Substitutions in a nanobody against a clostridial phosphate transport regulator

The target, a phosphate transport regulator from Clostridia: MARKGENEYFTLFVKMSEVALRTHKMLTEILTDFEPDKLSEQLERLHELESEGDRHTHELMKRVAKDFVTPIERDDIIALGRELDDITDNIEDILIKIYMYNIKSITPEAMDILKVVGQCCEKVNNLVVEFPNFRRSDSIMKDIVEINHLEELGDDLYIQAFRSLYAKGGDPLEVIAWSEVYRQLEKCCDTCEHAADVVECVIVKNT

The starting nanobody, numbered sequentially along its chain: QVQLQESGGGLVQAGGSLRLSCAASGNTRRVRVVGWYRQAPGKEREFVAAINRRGYTSYADSVKGRFTISRDNAKNTVYLQMNSLKPEDTAVYYCASYLLGYWGQGTQVTVSS

A model of the two together, with the target as the first chain:
Amino acid sequence: MARKGENEYFTLFVKMSEVALRTHKMLTEILTDFEPDKLSEQLERLHELESEGDRHTHELMKRVAKDFVTPIERDDIIALGRELDDITDNIEDILIKIYMYNIKSITPEAMDILKVVGQCCEKVNNLVVEFPNFRRSDSIMKDIVEINHLEELGDDLYIQAFRSLYAKGGDPLEVIAWSEVYRQLEKCCDTCEHAADVVECVIVKNT
Amino acid sequence: QVQLQESGGGLVQAGGSLRLSCAASGNTRRVRVVGWYRQAPGKEREFVAAINRRGYTSYADSVKGRFTISRDNAKNTVYLQMNSLKPEDTAVYYCASYLLGYWGQGTQVTVSS
Repeated sequence: MARKGENEYFTLFVKMSEVALRTHKMLTEILTDFEPDKLSEQLERLHELESEGDRHTHELMKRVAKDFVTPIERDDIIALGRELDDITDNIEDILIKIYMYNIKSITPEAMDILKVVGQCCEKVNNLVVEFPNFRRSDSIMKDIVEINHLEELGDDLYIQAFRSLYAKGGDPLEVIAWSEVYRQLEKCCDTCEHAADVVECVIVKNT
Repeated sequence: QVQLQESGGGLVQAGGSLRLSCAASGNTRRVRVVGWYRQAPGKEREFVAAINRRGYTSYADSVKGRFTISRDNAKNTVYLQMNSLKPEDTAVYYCASYLLGYWGQGTQVTVSS
């Protein structure tokens, strides 16, 4: 079991991944009962979650600069922290783009990709919860493999959504807007995979 | 399937340099974290360095500052630049995707005094 000070780093990773999960859940609720006239208010609520994540990131960076001993290399702490923080930012950016492009209705394809984003976020949370035990845990490796699989699924859904968008055609402004939103959705899966890749690097170095 | 092939090994004098290459072929999308490992005769295989798709790197303490791992994703190739080589660096060097269980056949590095 890690020392109390070392547990604070792993606790912060968990808090950051939990913010990402809560941000995804709020976004899903917003898009399920989509009300374009309320987007500005909903952006403010979602941004409060992003601000909570930023405070955890700030605490992490402050501790890594100050602490004499860390449970893993400082560069690994910084790299993982940045990837976890980016997950929340990238989820928020989905709603920002929906607002910026004045989107009035949400496609079923977007909700399909968003579901996969949620699955990625859940597996990242499982991963960081088990991370203090990485030297002994087989479950971390399985979670990394599943995140890679989910990212492939998200990429496949993104490709299908993009093809469907161009096959329907129609208003070029709508095509541009949805191209960018679908791209942002896929980016969220990719960021979860990047977090898992940092963890994989830590594991291979220490085993 | 994924295949990994090392190249660039050889004989070098102590203090010299070598650059190893690891070319990936097949379903290379699955090759995410690539590591270099080495095994001297009669010894266990040991970790040398690893790199992920974004270029984040990890090194064994014994090679930090002397070895540099890098990656060209367009070529599906990972490199190990080995500088200031010492006789104890003599080994067969393997590249691997450890998580997926894919290993190359190895390339011999011999550092003479």

All structures and binding effects described here are model predictions, not experimental findings.

Design 1. Arg32Lys, in CDR1, was predicted to leave binding about the same. The arginine had lain against the target's Asn148 and formed salt bridges with Glu193 and Asp197. Lysine lost Asp197 but kept the other two, so one bridge may have been enough. The starting nanobody remained the incumbent.

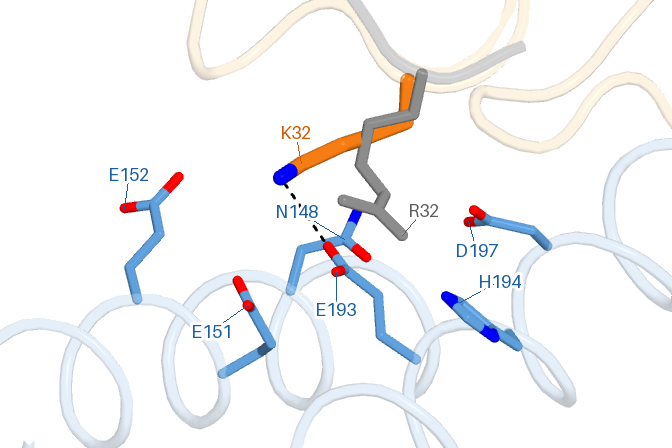
Arg32Lys near the target's Asn148, Glu193 and Asp197, with the old side chain gray, the new one orange and target residues blue. Throughout, dashed lines are the polar contacts of just the one model drawn; some don't hold up in repeat predictions, and the text doesn't count them.

Design 2. Arg54Lys, in CDR2, was expected to hurt binding and was not kept. Both side chains formed a salt bridge with the target's Glu83 and touched His194, but only arginine hydrogen-bonded to the histidine. Lysine perhaps paid the cost of confining a long side chain for less return.

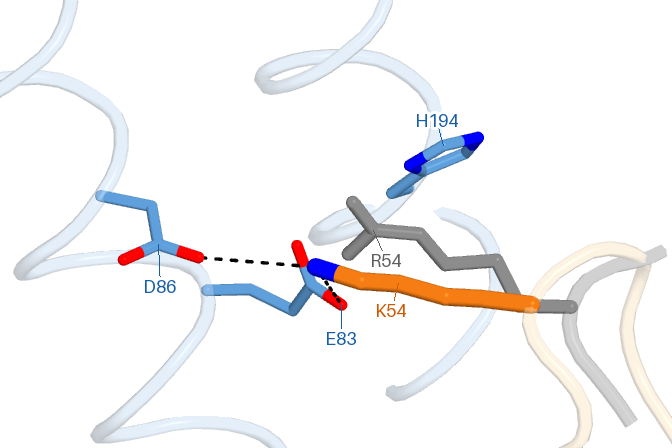
Arg54Lys beside the target's Glu83 and His194.

Design 3. Together, Arg32His in CDR1 and Leu99Tyr in CDR3 were predicted to weaken binding, and were dropped. Histidine, being mostly neutral, would poorly replace arginine's salt bridges, while tyrosine might crowd the leucine's site on the target's Met141, Ile144, Val145 and Glu200. No reliable pose emerged, and the two effects could not be separated.

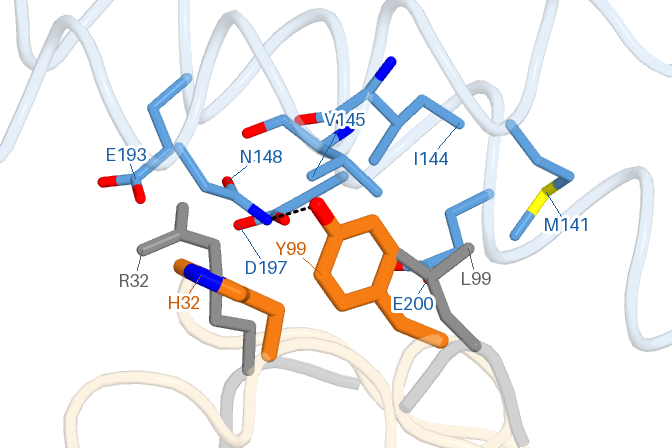
Arg32His and Leu99Tyr with the target's Met141, Ile144, Val145, Glu193 and Asp197.

Design 4. With Arg29Trp in CDR1, predicted binding weakened, so the incumbent stood. Arg29 had paired with the target's Glu151 and Asp155. The variant could not be placed with confidence, but an uncharged indole seems a poor partner for those carboxylates.

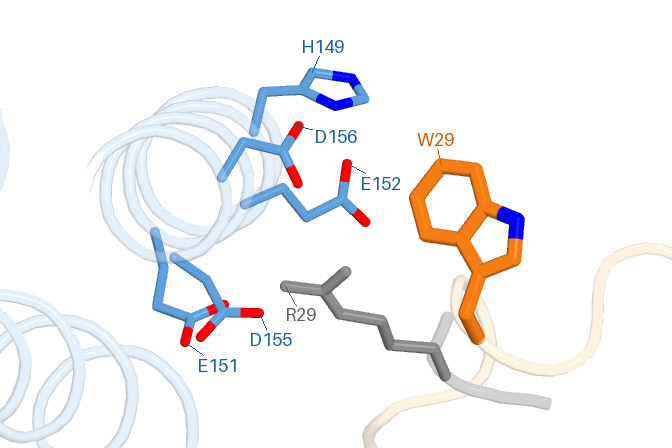
Arg29Trp near the target's Glu151 and Asp155.

Design 5. Val33Arg in CDR1, combined with Leu99His, was expected to hurt binding badly. The valine had nestled against the target's Asp197, Glu200 and Cys201, and the leucine had covered the hydrophobic patch around Met141. Either polar replacement could have spoiled that fit, though the pose was too uncertain to say. Neither was kept.

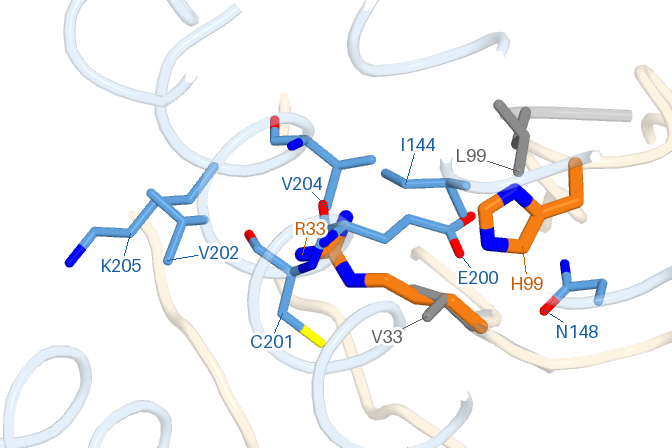
Val33Arg and Leu99His, laid onto the earlier design's pose, near the target's Ile144, Glu200 and Cys201.

Design 6. Ser58Asp, in CDR2, was predicted to weaken binding sharply and was discarded. Serine had rested against the target's Lys205, which might have seemed a natural partner for aspartate. With no dependable pose, I could only suspect that added negative charge was unwelcome on this largely acidic surface.

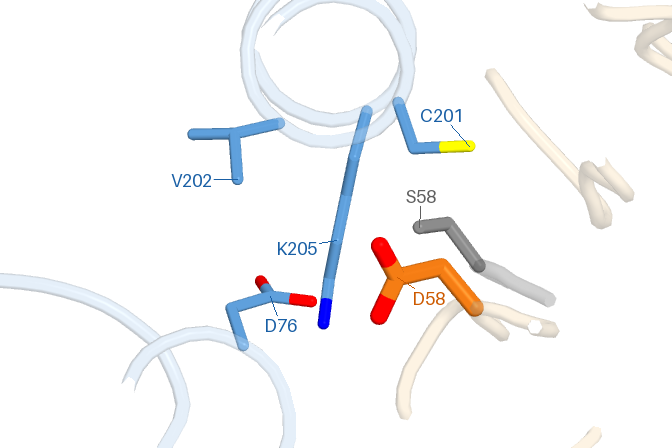
Ser58Asp near the target's Asp76, Cys201 and Lys205.

Design 7. Arg54Gly was predicted to strengthen binding and became the incumbent. Glycine gave up the target's Glu83 and His194 and made no lasting contact of its own. The nanobody's Val33 also lost Asp197, and its Tyr56 no longer leaned on Asp75. These losses did not explain the gain; possibly the loop sat more comfortably without a long side chain.

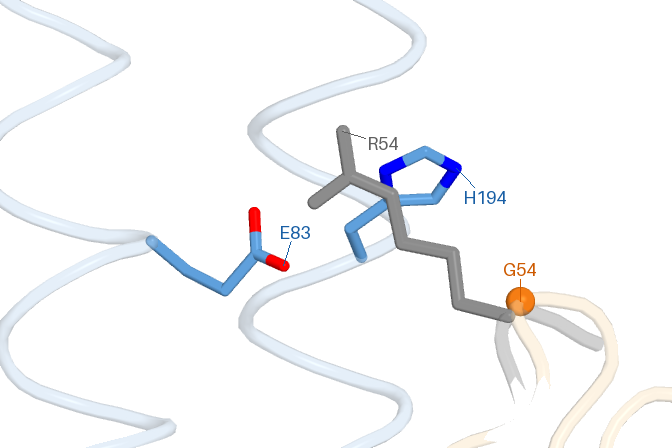
Arg54Gly with the target's Glu83 and His194.

Design 8. Arg32Lys, paired with Asn52Ile in CDR2, was expected to help binding, and both were carried forward. Lys32 traded salt bridges to the target's Glu193 and Asp197 for one to Glu151. Ile52 kept the asparagine's contact with Asp197 but not with Cys201. The nanobody's Val33 and Tyr56 also left Cys201, the former regaining Asp197 and the latter settling against Asp75 and Val198. Arg32Lys had been neutral in an earlier background, but neither substitution was isolated in this one.

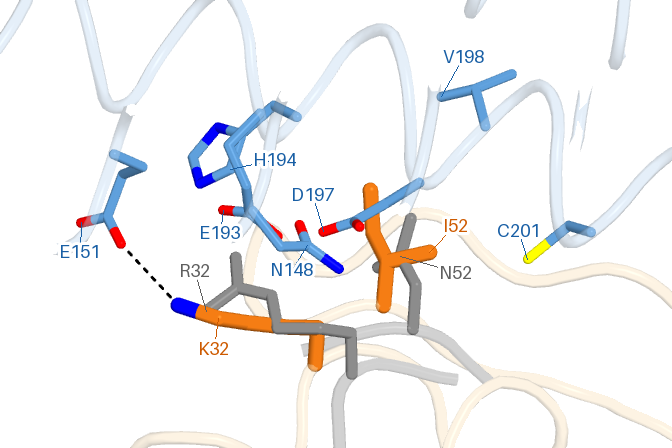
Arg32Lys and Asn52Ile among the target's Glu151, Glu193, Asp197 and Cys201.

Design 9. Ile52Ser was predicted to strengthen binding further, making it the incumbent. Serine touched the target's Asp197 just as isoleucine had, and the differences lay elsewhere. The nanobody's Lys32 reached Asn148, its Val33 recovered Cys201, and its Arg53 gained a salt bridge to Glu151. Against that, Tyr56 lost its packing on Asp75 and Leu99 a backbone hydrogen bond to Glu200. The smaller residue may have let its neighbors seat better.

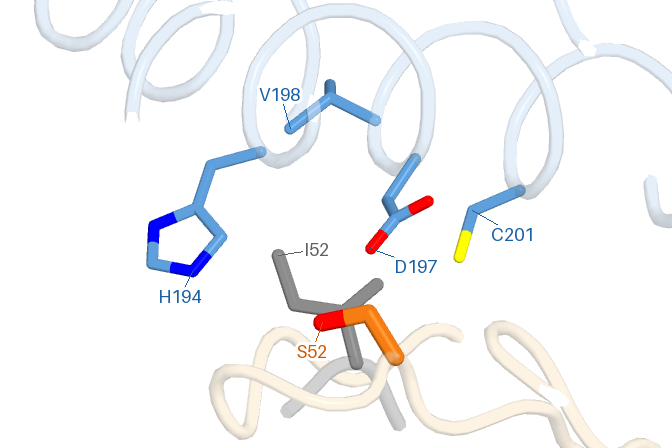
Ile52Ser beside the target's Asp197 and Cys201.

Design 10. A large loss of binding was predicted for Leu99Glu, which was rejected. Glutamate still touched the target's Val145 and gained a backbone hydrogen bond to Glu200, but it lost Met141 and brought its charge close to Glu200's. Repulsion and poorer hydrophobic cover probably outweighed the new bond.

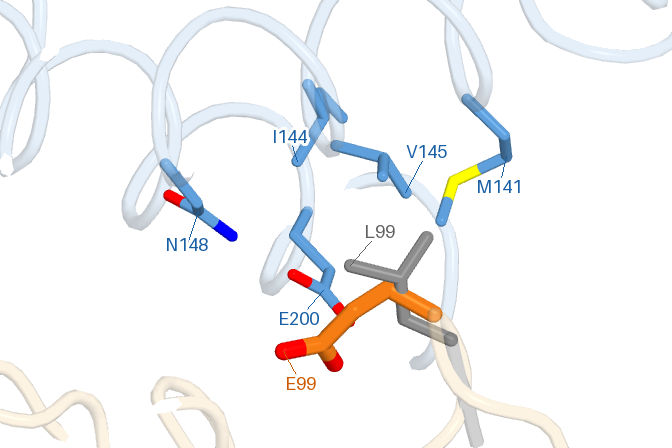
Leu99Glu with the target's Met141, Val145 and Glu200.

Design 11. Tyr56Asn, in CDR2, was expected to hurt binding severely and was set aside. Tyrosine had hydrogen-bonded to the target's Asp76 side chain and to the backbone of Asp75 and Asp76, while lying across Ala79, Val198 and Cys201. Asparagine, apparently too short, lost the backbone bonds and Cys201. The nanobody's Arg53 also lost its bridge to Glu151.

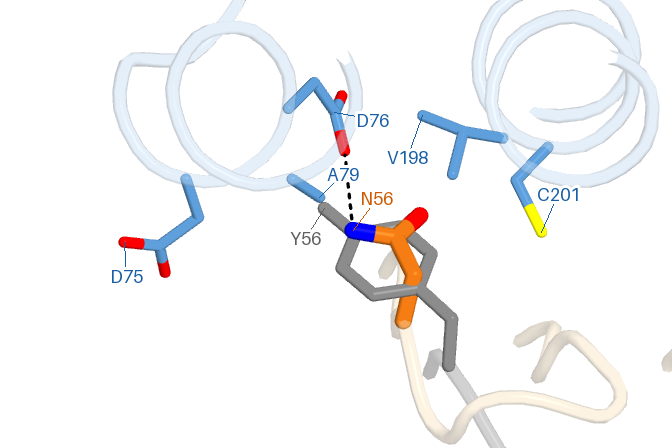
Tyr56Asn among the target's Asp75, Asp76, Ala79, Val198 and Cys201.

Design 12. Lys32Arg with Ser58Asn made no appreciable difference to predicted binding, and the incumbent stayed. Arg32 returned from the target's Glu151 to Glu193 and Asp197. Asn58 lay against Cys201 and Lys205, which serine had only grazed, and hydrogen-bonded to the Cys201 backbone. In CDR1, Arg30 gained a salt bridge to Glu152, while Arg29 lost its bonds to Glu152 and Asp156. Gains and losses may have cancelled.

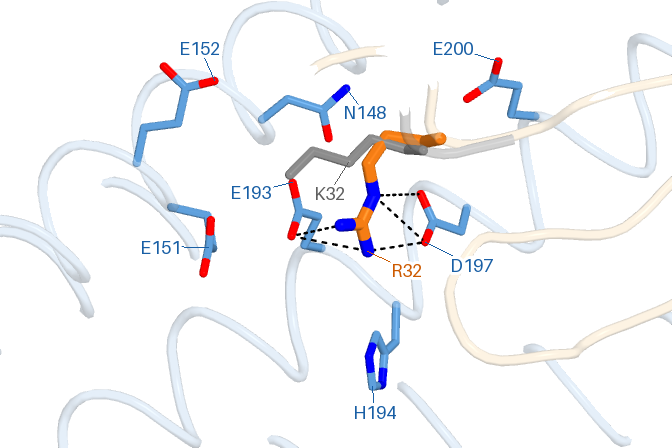
Lys32Arg near the target's Glu151, Glu193 and Asp197.

Design 13. Tyr56Leu was predicted to weaken binding greatly and went no further. Leucine preserved the contacts with the target's Ala79 and Val198 but lost Cys201 and every hydrogen bond to Asp75 and Asp76. Hydrophobic bulk alone seemed unable to replace a ring tipped with a hydroxyl.

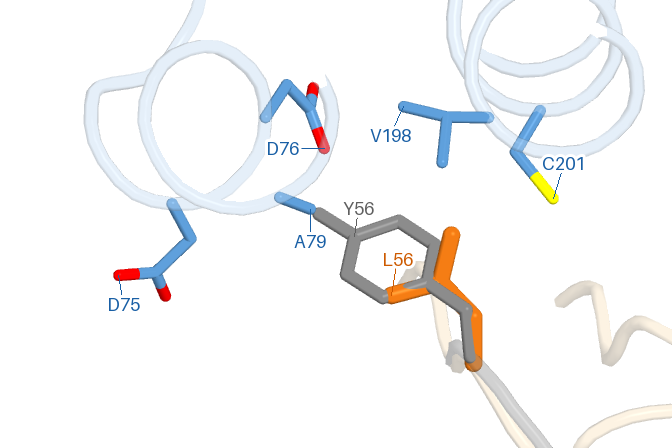
Tyr56Leu with the target's Asp75, Asp76, Ala79 and Val198.

Design 14. Val33Ala was expected to hurt binding substantially, so valine was retained. Where valine had fitted against the target's Asp197, Glu200 and Cys201, alanine merely brushed Glu200. Removing two methyl groups probably left a gap, which a new contact between framework Tyr37 and the target's Val204 did not offset.

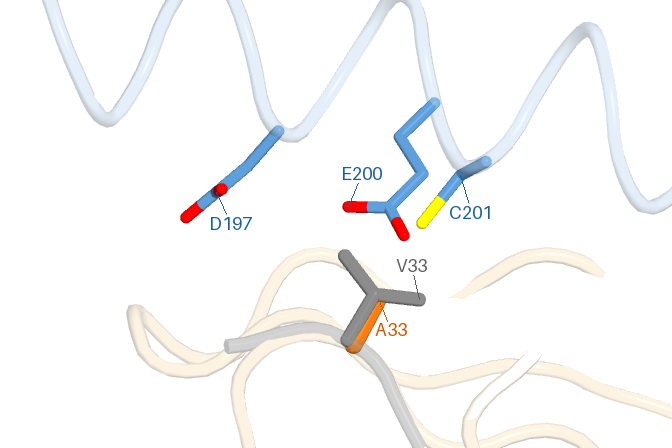
Val33Ala facing the target's Asp197, Glu200 and Cys201.

Design 15. For Arg30Lys, in CDR1, predicted binding was essentially unchanged, and the incumbent remained. Arginine had scarcely reached the target's Glu152, whereas lysine lay against it and formed a salt bridge. Such a pair may gain little over leaving both charges in water.

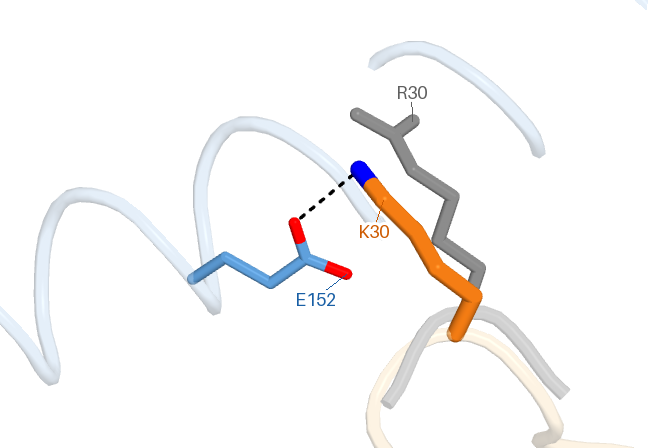
Arg30Lys beside the target's Glu152.

Design 16. Tyr56Lys was predicted to weaken binding markedly and was not adopted. Lysine made a salt bridge with the target's Asp76 and still touched Ala79, but lost Val198, Cys201 and the backbone hydrogen bonds. The nanobody's Arg53 again lost Glu151. Complementary charge was apparently no substitute for tyrosine's fit.

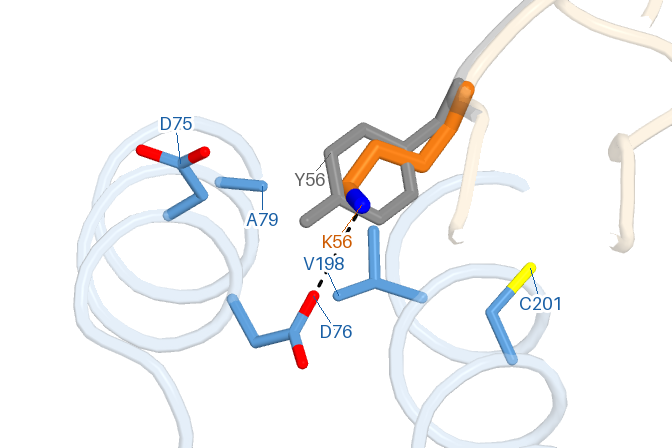
Tyr56Lys near the target's Asp76, Ala79, Val198 and Cys201.

Design 17. Tyr98Arg, in CDR3, was expected to help binding and became the incumbent. Tyrosine had rested on the target's Met141 and Val204. Arginine gave up Met141, kept Val204, and hydrogen-bonded to the backbone of Val204 and Thr207 as well as the Thr207 side chain. Its guanidinium probably suited the free carbonyls at the end of the target's last helix.

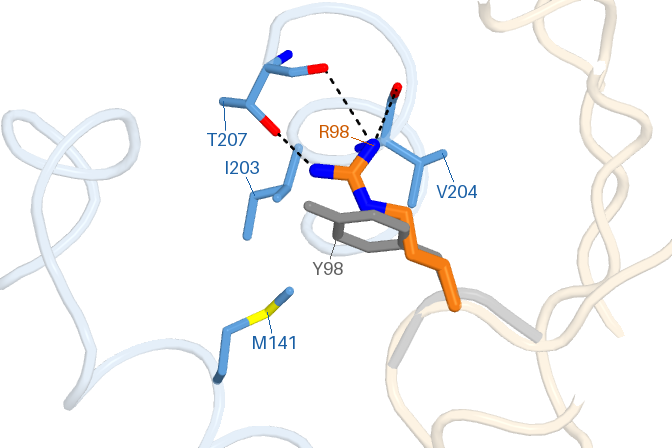
Tyr98Arg with the target's Met141, Val204 and Thr207.

Design 18. Ser52Ile was predicted to weaken binding, so serine stayed. Either residue touched the target's Asp197, but with isoleucine the nanobody's Val33 and Tyr56 both lost Cys201. As design 9 had suggested, the branched side chain seemed to hold its neighbors off the helix.

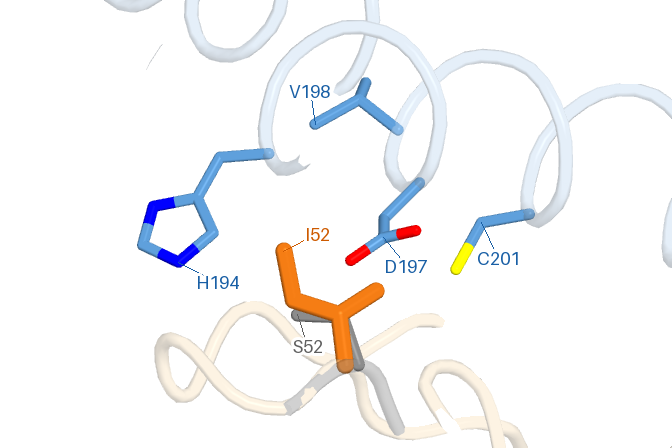
Ser52Ile near the target's Asp197 and Cys201.

The best overall was design 17, which carried Arg32Lys, Asn52Ser, Arg54Gly and Tyr98Arg. It had a confidently modelled interface and was predicted to bind far more strongly than the start.

Its sequence: QVQLQESGGGLVQAGGSLRLSCAASGNTRRVKVVGWYRQAPGKEREFVAAISRGGYTSYADSVKGRFTISRDNAKNTVYLQMNSLKPEDTAVYYCASRLLGYWGQGTQVTVSS

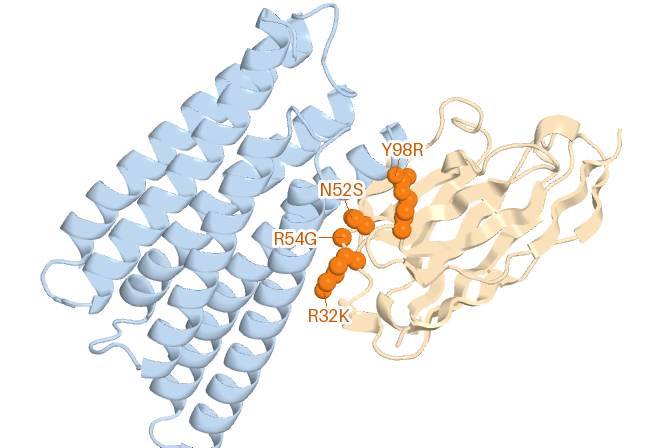
The whole final complex, with the target pale blue, the nanobody pale orange and side chains that differ from the start as orange spheres.

The predictions favored a nanobody with three well-fitted anchors. These were Tyr56, bonding to the target's Asp75 and Asp76 while covering Ala79, Val198 and Cys201; Val33, filling the space by Asp197, Glu200 and Cys201; and hydrophobic Leu99, on Met141, Ile144 and Val145. Around them, the predictions favored positive charge toward the target's acidic residues, with arginine at 29 and either lysine or arginine at 32. Arg53 also bridged to carboxylates, and framework Phe47 lay on the target's Val204 and Lys205, though neither was varied. In CDR2, serine was preferred to isoleucine at 52 and glycine to either basic residue at 54, while in CDR3 Arg98 supplied hydrogen bonds to the helix end.

The changes to avoid, on these predictions, were acidic side chains at 58 or 99, tryptophan at 29, a smaller residue at 33, and any replacement for Tyr56 that sacrificed its backbone hydrogen bonds. An extra salt bridge did not in itself improve predicted binding, least of all when it cost an anchor.